A minibinder against 7,8-dihydroneopterin aldolase

The binder covered a mixed surface on 7,8-dihydroneopterin aldolase from Actinomycetota: a loop rich in aspartate, proline and valine, neighbouring strands with exposed hydrophobic side chains, and the edge of a helix. The binder's first helix lay mainly along the loop, and its second crossed the strands. All structures and outcomes here were computed, so the effects on binding, however reasonable, remain unmeasured predictions.

Target sequence: MTIELKSLVLFGHHGYLEEERRLGQRFLVDLWVDVDDDATSSDDIDETVDYRHLAGLVREVFAGPERLLLEGLAGEVVDRILERFAAVERVRVRVRKPDVVLDPPVEHAAVIVERARTA

Starting binder sequence: SRARRIKEQQIAELERRLARLKQEGVAVVRGIREAIAARHHDHDRERRLFRELSGIAEKMAALQYAIWLLEQEIRAM

This is the structural model for those sequences.
């Protein structure tokens, strides 16, 4: 089973440019979490991966220390999800900067990080 | 609810302002590239445009924060 969160909205002071860290900007996070089939056969919320807890974890990462690179944020999200939820087999996260100003214009710039649980 | 709809309308207006500023920023970035690439590098124009871009960036960040706050308020309703 895959749990999806799409367009979780965050505000943070992350970025390579000093101006980005000074001013802050919006980020959009997309998350895909693959959960073990045995865990998906339970109707017990305490035994299943809860998308509300996943969203809270992402918010914690973005409220933490300022990061220079988006892959650092994405990597921390992935690592913390794998650490916190044993039933999770694979995590894919996309961190988007929806308001980046580039010429030619783009809808967003983004980093995607994916990791599977190691045996 | 009426309170949620008012906040959603406020977000929509702020998003429109943000989109306009983004378009202005794109034009400024293009101007900076042109000033650097000019046959005789136009340093005065480049400096003016970087100051303009910084002002746009400040306005954009303020709007992004305001939108985010309104979204948090809606989530708490």
């Amino acid at each position: 089973m895959t749990i999806e969160l799409k367009s979780l909205v965050l505000f943070g002071h992350h970025g390579y440019l000093e101006e980005e860290r000074r001013l802050g900007q919006r980020f959009l996070v997309d998350l895909w979490v693959d959960v073990d089939d045995d865990a998906t056969s339970s109707d017990d919320i305490d035994e299943t991966v809860d998308y509300r807890h996943l969203a809270g974890l992402v918010r914690e990462v973005f409220a933490g220390p300022e990061r220079l690179l988006l892959e650092g944020l994405a990597g921390e999200v992935v690592d913390r999800i794998l650490e916190r939820f044993a039933a999770v087999e694979r995590v894919r996260v996309r961190v988007r900067k929806p308001d980046v100003v580039l010429d030619p214009p783009v809808e967003h710039a983004a980093v995607i990080v994916e990791r599977a649980r190691t045996a | 609810s009426r309170a949620r709809r008012i906040k959603e309308q406020q977000i929509a207006e702020l998003e429109r302002r943000l989109a306009r500023l983004k378009q202005e920023g794109v034009a400024v970035v293009r101007g900076i590239r042109e000033a650097i690439a000019a046959r005789h590098h136009d340093h005065d124009r480049e400096r003016r445009l970087f100051r303009e871009l910084s002002g746009i960036a400040e306005k954009m960040a303020a709007l992004q924060y305001a939108i985010w706050l309104l979204e948090q308020e809606i989530r708490a309703m």

Each trial was built on the running best, initially the starting binder, and compared with it. Mutations were carried forward only where stated.

1. Binder Arg30, in the first helix, lay against the target's loop residue Asp103 and formed a salt bridge with it. With Arg30 to Asn, predicted affinity fell sharply. The complex could no longer be modelled with confidence, plausibly because a short, neutral amide could replace neither the reach nor the charge of arginine.

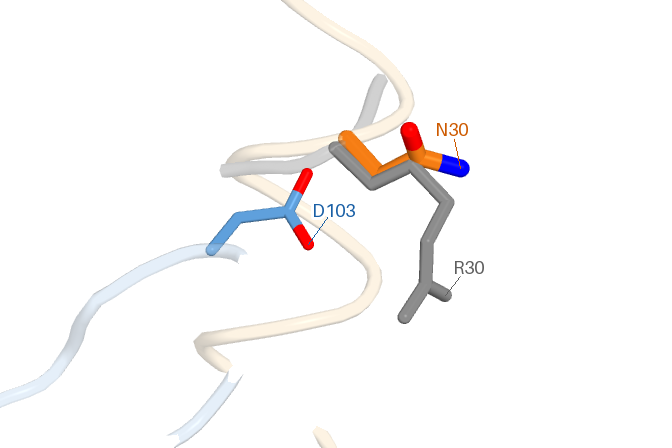
Binder Arg30 to Asn, with the old side chain in gray, the new one in orange and target Asp103 in blue. Each close-up shows one of several predicted models, with close polar atoms joined by dashes; the text counts only contacts that most of the models share.

2. This trial combined Glu15 to Tyr and Met60 to Val. Binder Glu15 had paired with target Arg26, while Met60, in the second helix, had rested on target Asp99 and Val101. The result was a large predicted loss, with no reliable placement of the binder. Losing the charge pair, shortening the hydrophobic side chain, or both could have been responsible.

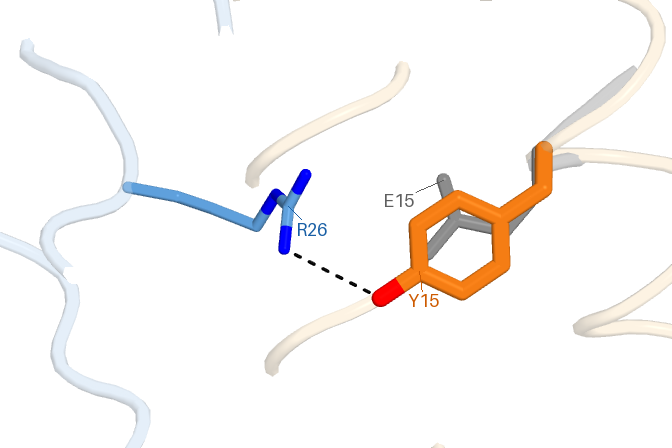
Binder Glu15 to Tyr, beside target Arg26.

3. In the second helix, binder Glu58 formed a salt bridge with target Arg22 and leaned on Leu23. Glu58 to Lys left predicted affinity about the same. The lysine only grazed Leu23, suggesting that the original ion pair contributed little, as is common when water competes for surface charges.

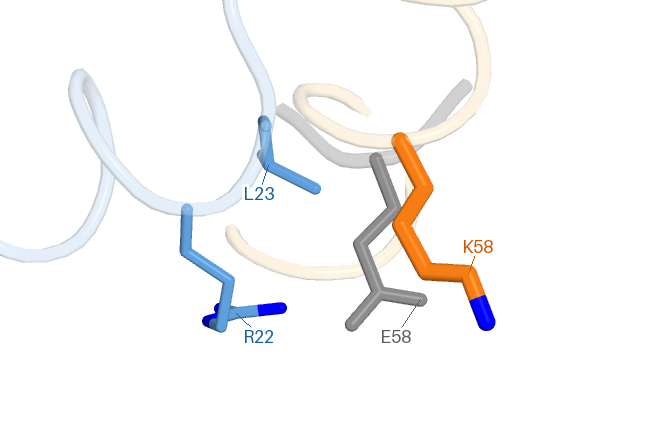
Binder Glu58 to Lys, with target Arg22 and Leu23.

4. Binder Val26 sat against Asp103 and Pro105 of the target loop. The mutation Val26 to Lys was expected to hurt badly. The binder adopted a different pose, in which the lysine found no lasting partner. A compact, nonpolar side chain probably fitted against the proline in a way that a long, charged one could not.

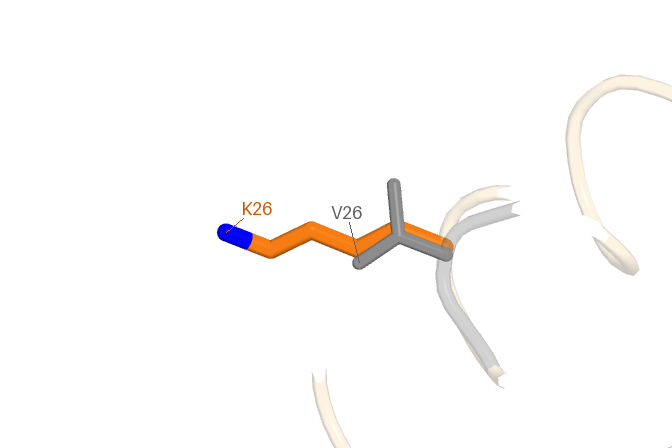
Binder Val26 to Lys, with the earlier binder superimposed on the variant's pose.

5. Gln72 to Glu changed a residue near the end of the binder's second helix that only brushed target Val9. Predicted affinity rose, and this variant became the running best. Glu72 made only marginal contact with target Val9 and Arg59, so packing did not explain the gain, although attraction to the arginine may have contributed.

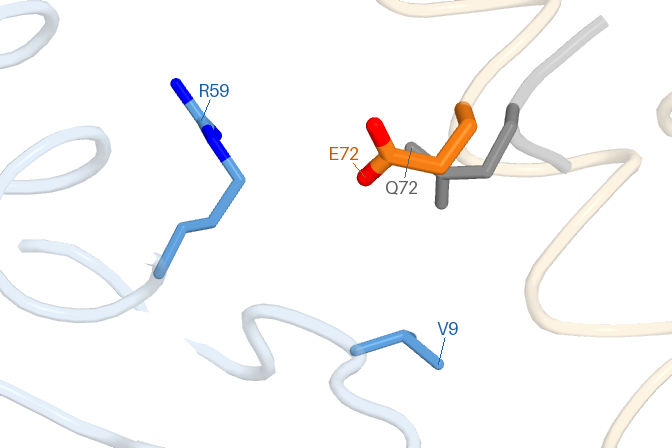
Binder Gln72 to Glu, with target Val9 and Arg59.

6. Arg33 to Lys came together with Ala61 to Ser. Binder Arg33 had held target Asp103 through a salt bridge and a backbone hydrogen bond, and Ala61 had rested on target Leu23. The pair gave a predicted gain, and both entered the running best. Lys33 preserved the Asp103 interactions, Ser61 hydrogen-bonded to the backbone of target Leu23 and Gly24, and binder Ser54 gained a hydrogen bond to target Glu19. A small hydroxyl satisfying backbone groups was an attractive explanation, but neither mutation was tested alone.

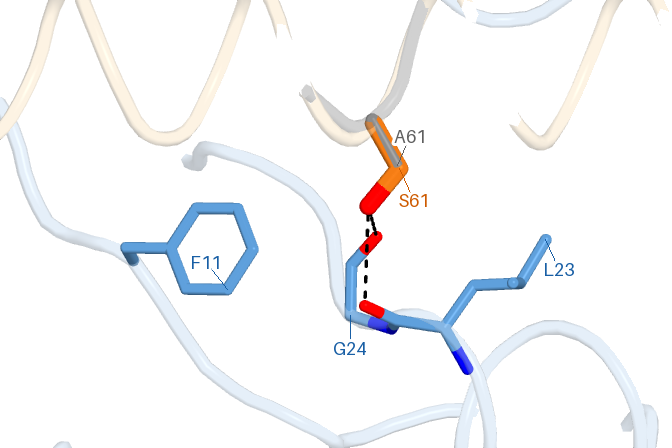
Binder Ala61 to Ser, with target Phe11, Leu23 and Gly24.

7. Glu58 to Lys was tried on this new background, where the binder's glutamate still engaged target Arg22 and Leu23. No appreciable change in affinity was predicted. Lys58 skimmed Leu23, binder Ser54 lost its bond to target Glu19, and binder Gln64 gained one to target Asp99. Again the salt bridge seemed dispensable.

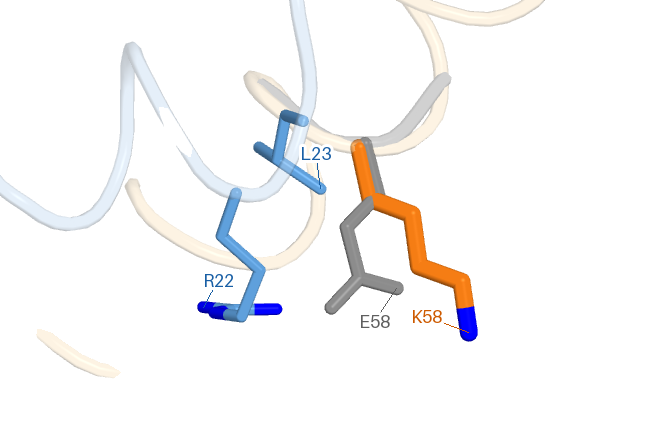
Binder Glu58 to Lys, beside target Arg22 and Leu23.

8. Binder Lys22 hydrogen-bonded to the target loop's backbone at Pro98 and Val106. Lys22 to Arg was expected neither to help nor to hurt. The arginine kept those bonds, added others to the backbone of target Val100 and Glu107, and lay against Asp99. Meanwhile, binder Gln64 traded its bond to the target Arg26 backbone for one to Asp99. Lysine may already have supplied most of what this loop could use.

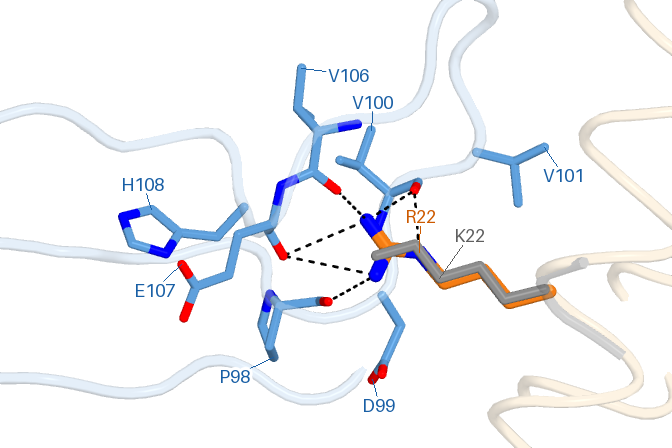
Binder Lys22 to Arg, among target residues including Pro98, Asp99, Val100, Val106 and Glu107.

9. Gly31 to Ala was paired with Ser54 to Arg. Binder Gly31 had no persistent contact with the target, whereas Ser54 hydrogen-bonded to target Glu19. Predicted affinity held level. Ala31 stayed off the interface, and Arg54 sat near the like-charged target Arg22. Both positions were probably peripheral, though opposing effects could have cancelled.

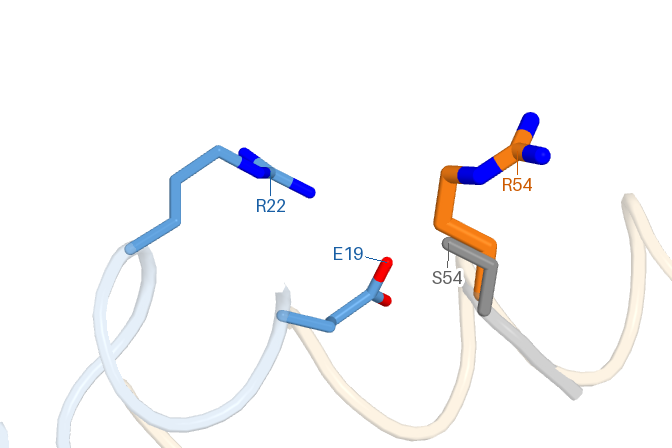
Binder Ser54 to Arg, with target Glu19 and Arg22.

10. Lys33 to His and Arg75 to Ala were made together. Binder Lys33 had bonded to both the side chain and backbone of target Asp103, and Arg75 had pressed against another positive residue, target Arg59. The predicted effect was neutral. His33 and Ala75 each kept only a glancing contact with those partners. Relief of repulsion might have offset the lost bonds, or neither position mattered much.

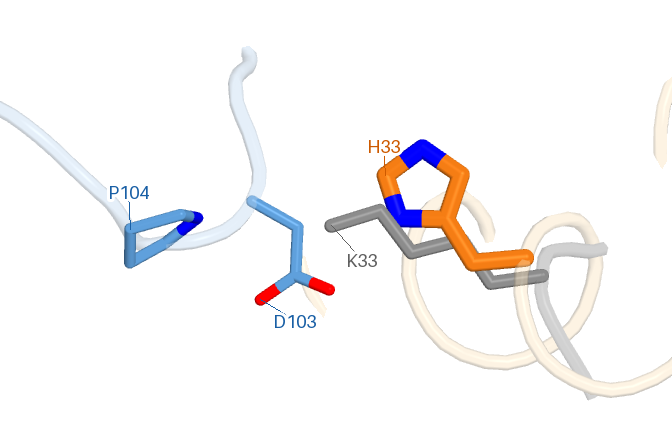
Binder Lys33 to His, with target Asp103 and Pro104.

11. Arg75 to Glu reversed the charge of the binder residue lying against target Arg59. Predicted affinity scarcely moved. Glu75 hardly reached the arginine and formed no salt bridge, suggesting that charge at this end of the helix counted for little.

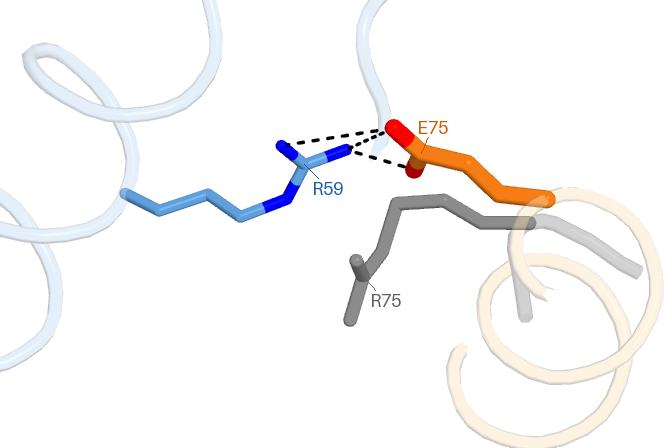
Binder Arg75 to Glu, beside target Arg59.

12. Binder Glu71 rested on Val9 in a target strand. Glu71 to His was expected to help, and it joined the running best. His71 covered the same valine, perhaps offering a better partner for a nonpolar side chain than a carboxylate had. Elsewhere, binder Lys22 settled against target Asp99 and binder Gln64 hydrogen-bonded to it, while binder Glu58 lost its salt bridge to target Arg22.

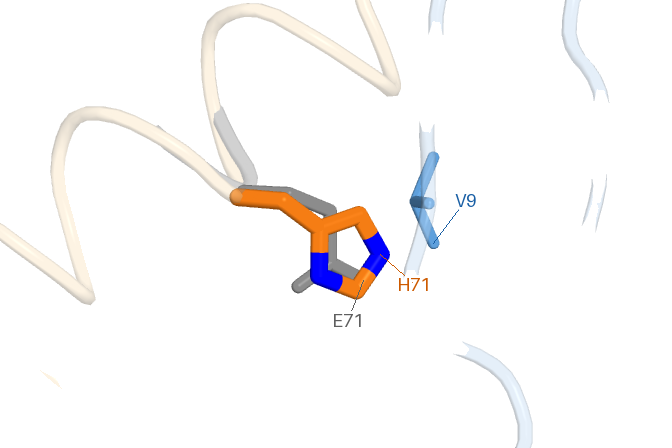
Binder Glu71 to His, beside target Val9.

13. Ser54 to Arg was now tested alone, at a point when the binder's serine only lightly touched target Glu19 and Arg22. Neither a gain nor a loss was predicted. Arg54 formed a salt bridge with Glu19 but also approached Arg22, so attraction and repulsion may have balanced.

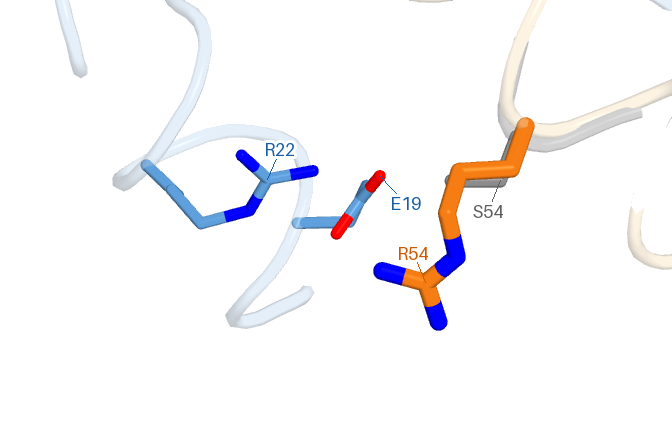
Binder Ser54 to Arg, beside target Glu19 and Arg22.

14. Binder Trp68 spread across the target strand at Val9, Leu10 and Phe11. With Trp68 to Leu, predicted affinity fell. Leucine touched the same residues, and binder Glu58 regained its salt bridge with target Arg22. The broad indole ring presumably buried this hydrophobic patch more completely than leucine could.

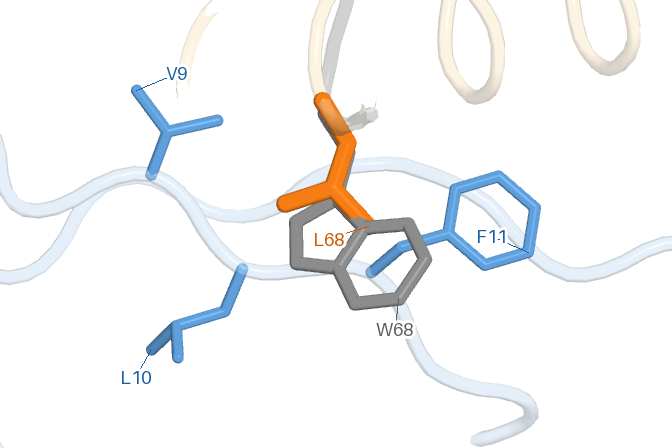
Binder Trp68 to Leu, with target Val9, Leu10 and Phe11.

15. Lys22 to Val accompanied Tyr65 to Leu. Binder Lys22 had bonded to the backbone of target Pro98, Val106 and Glu107 and lain against Asp99, while Tyr65 had contacted target Phe11. A steep predicted loss followed, and no dependable pose emerged. Valine's side chain could donate no hydrogen bonds and leucine offered no aromatic ring, so either mutation might have done the damage.

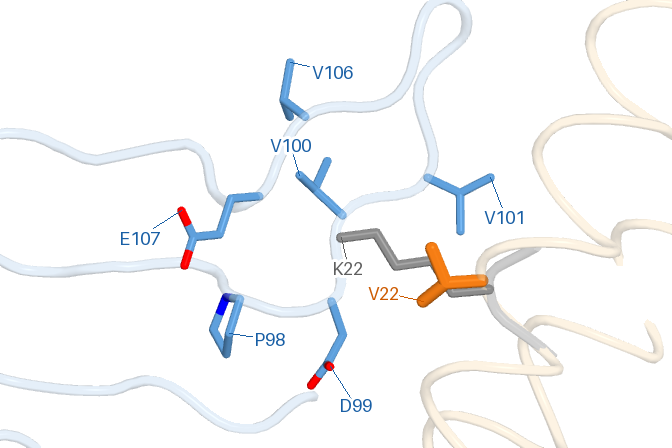
Binder Lys22 to Val, overlaid on the earlier design's pose, with target residues including Pro98, Asp99, Val106 and Glu107.

16. Ile67 to Tyr enlarged a binder residue that only just reached target Arg26. Predicted affinity was essentially unchanged. Tyr67 lay against target Val9 and Arg26 and hydrogen-bonded to the latter. However, binder Glu15 lost its salt bridge to that arginine, and binder Leu18 and Lys22 no longer rested on target Asp99. The new contacts apparently just compensated for the old.

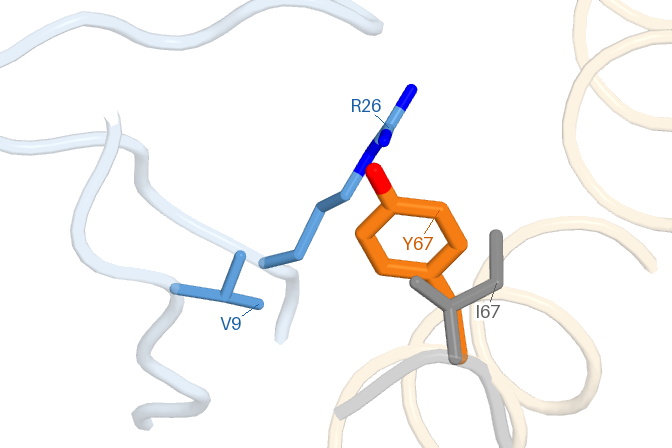
Binder Ile67 to Tyr, with target Val9 and Arg26.

17. Binder Leu18, in the first helix, leaned on target Asp99. Leu18 to Val made little difference to predicted affinity. Valine maintained that contact, although binder Val26 eased away from target Asp103. A smaller hydrophobic side chain seemed sufficient here.

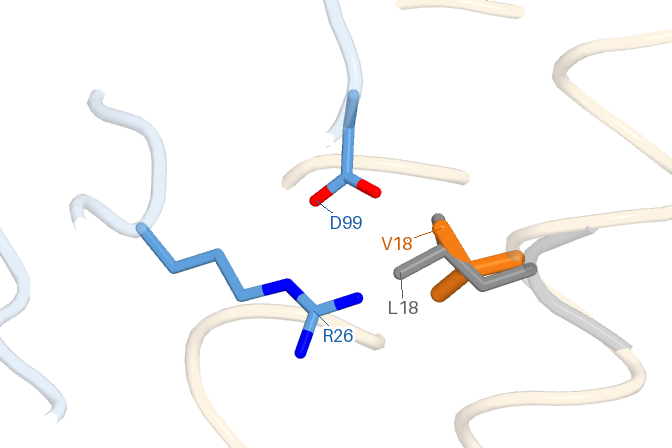
Binder Leu18 to Val, with target Arg26 and Asp99.

18. Binder Gln64 nestled among target Phe11, Gln25, Arg26 and Asp99, hydrogen-bonding to the aspartate. Gln64 to Phe was expected to hurt severely. The binder could not be placed with confidence. A rigid ring was probably too bulky for this junction of strands and loop, and could not satisfy its polar groups.

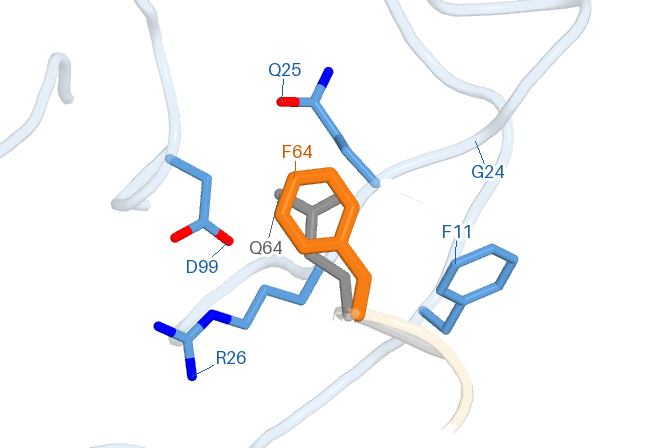
Binder Gln64 to Phe, with target Phe11, Gly24, Gln25, Arg26 and Asp99.

19. Gly25 to Gln was combined with Arg75 to His. Binder Gly25 had made faint contact with target Val101, and Arg75 had lain against target Arg59. Predicted affinity fell steeply, leaving no trustworthy model of the complex. Since position 75 had tolerated alanine and glutamate, crowding of the loop by Gln25 was the likelier cause, though no variant isolated it.

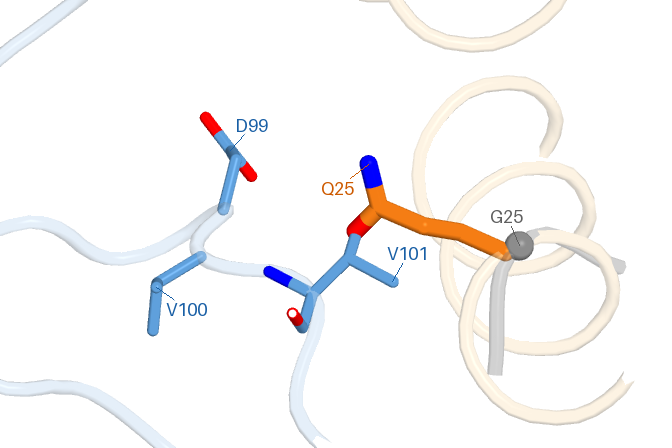
Binder Gly25 to Gln, overlaid on the earlier design's pose, with target Asp99, Val100 and Val101.

The best design overall came from trial 12 and carried Arg33 to Lys, Ala61 to Ser, Glu71 to His and Gln72 to Glu. It showed a large predicted gain over the start, and its confidently modelled interface included a salt bridge between binder Glu72 and target Arg59.

Final binder sequence: SRARRIKEQQIAELERRLARLKQEGVAVVRGIKEAIAARHHDHDRERRLFRELSGIAEKMSALQYAIWLLHEEIRAM

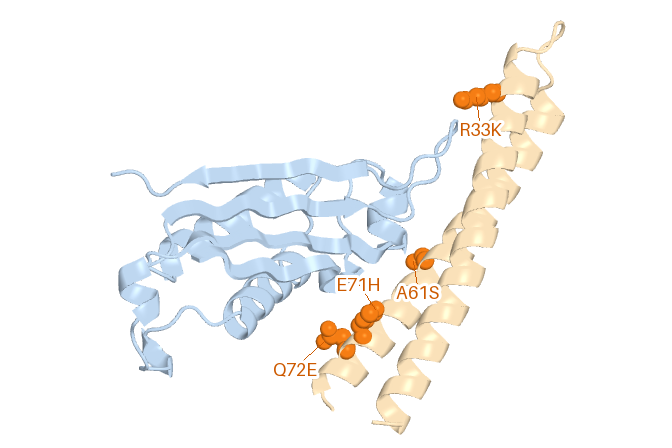
The whole final complex, with the target in pale blue, the binder in pale orange and side chains that differ from the start as orange spheres.

Along the target's loop, the predictions favored a binder with lysine or arginine at 22 to bond with the backbone, a compact nonpolar residue at 26 against target Pro105, and arginine at 30 for target Asp103. Over the strands, they favored a slender, polar glutamine at binder position 64, a broad aromatic at 68 and histidine over glutamate at 71, with an acid at 72 near target Arg59. Binder Lys33 and Ser61 were favored as a pair. The case for keeping binder Glu15, Gly25, Met60 and Tyr65 rested only on double mutations.

Binder positions 18, 54, 58, 67 and 75 tolerated the substitutions tried, and extra contacts alone did not ensure a predicted gain. The changes to avoid, by these predictions, were a long charged side chain at 26, a short neutral one at 30, an aromatic ring at 64, a smaller hydrophobe at 68 and, probably, added bulk at 25.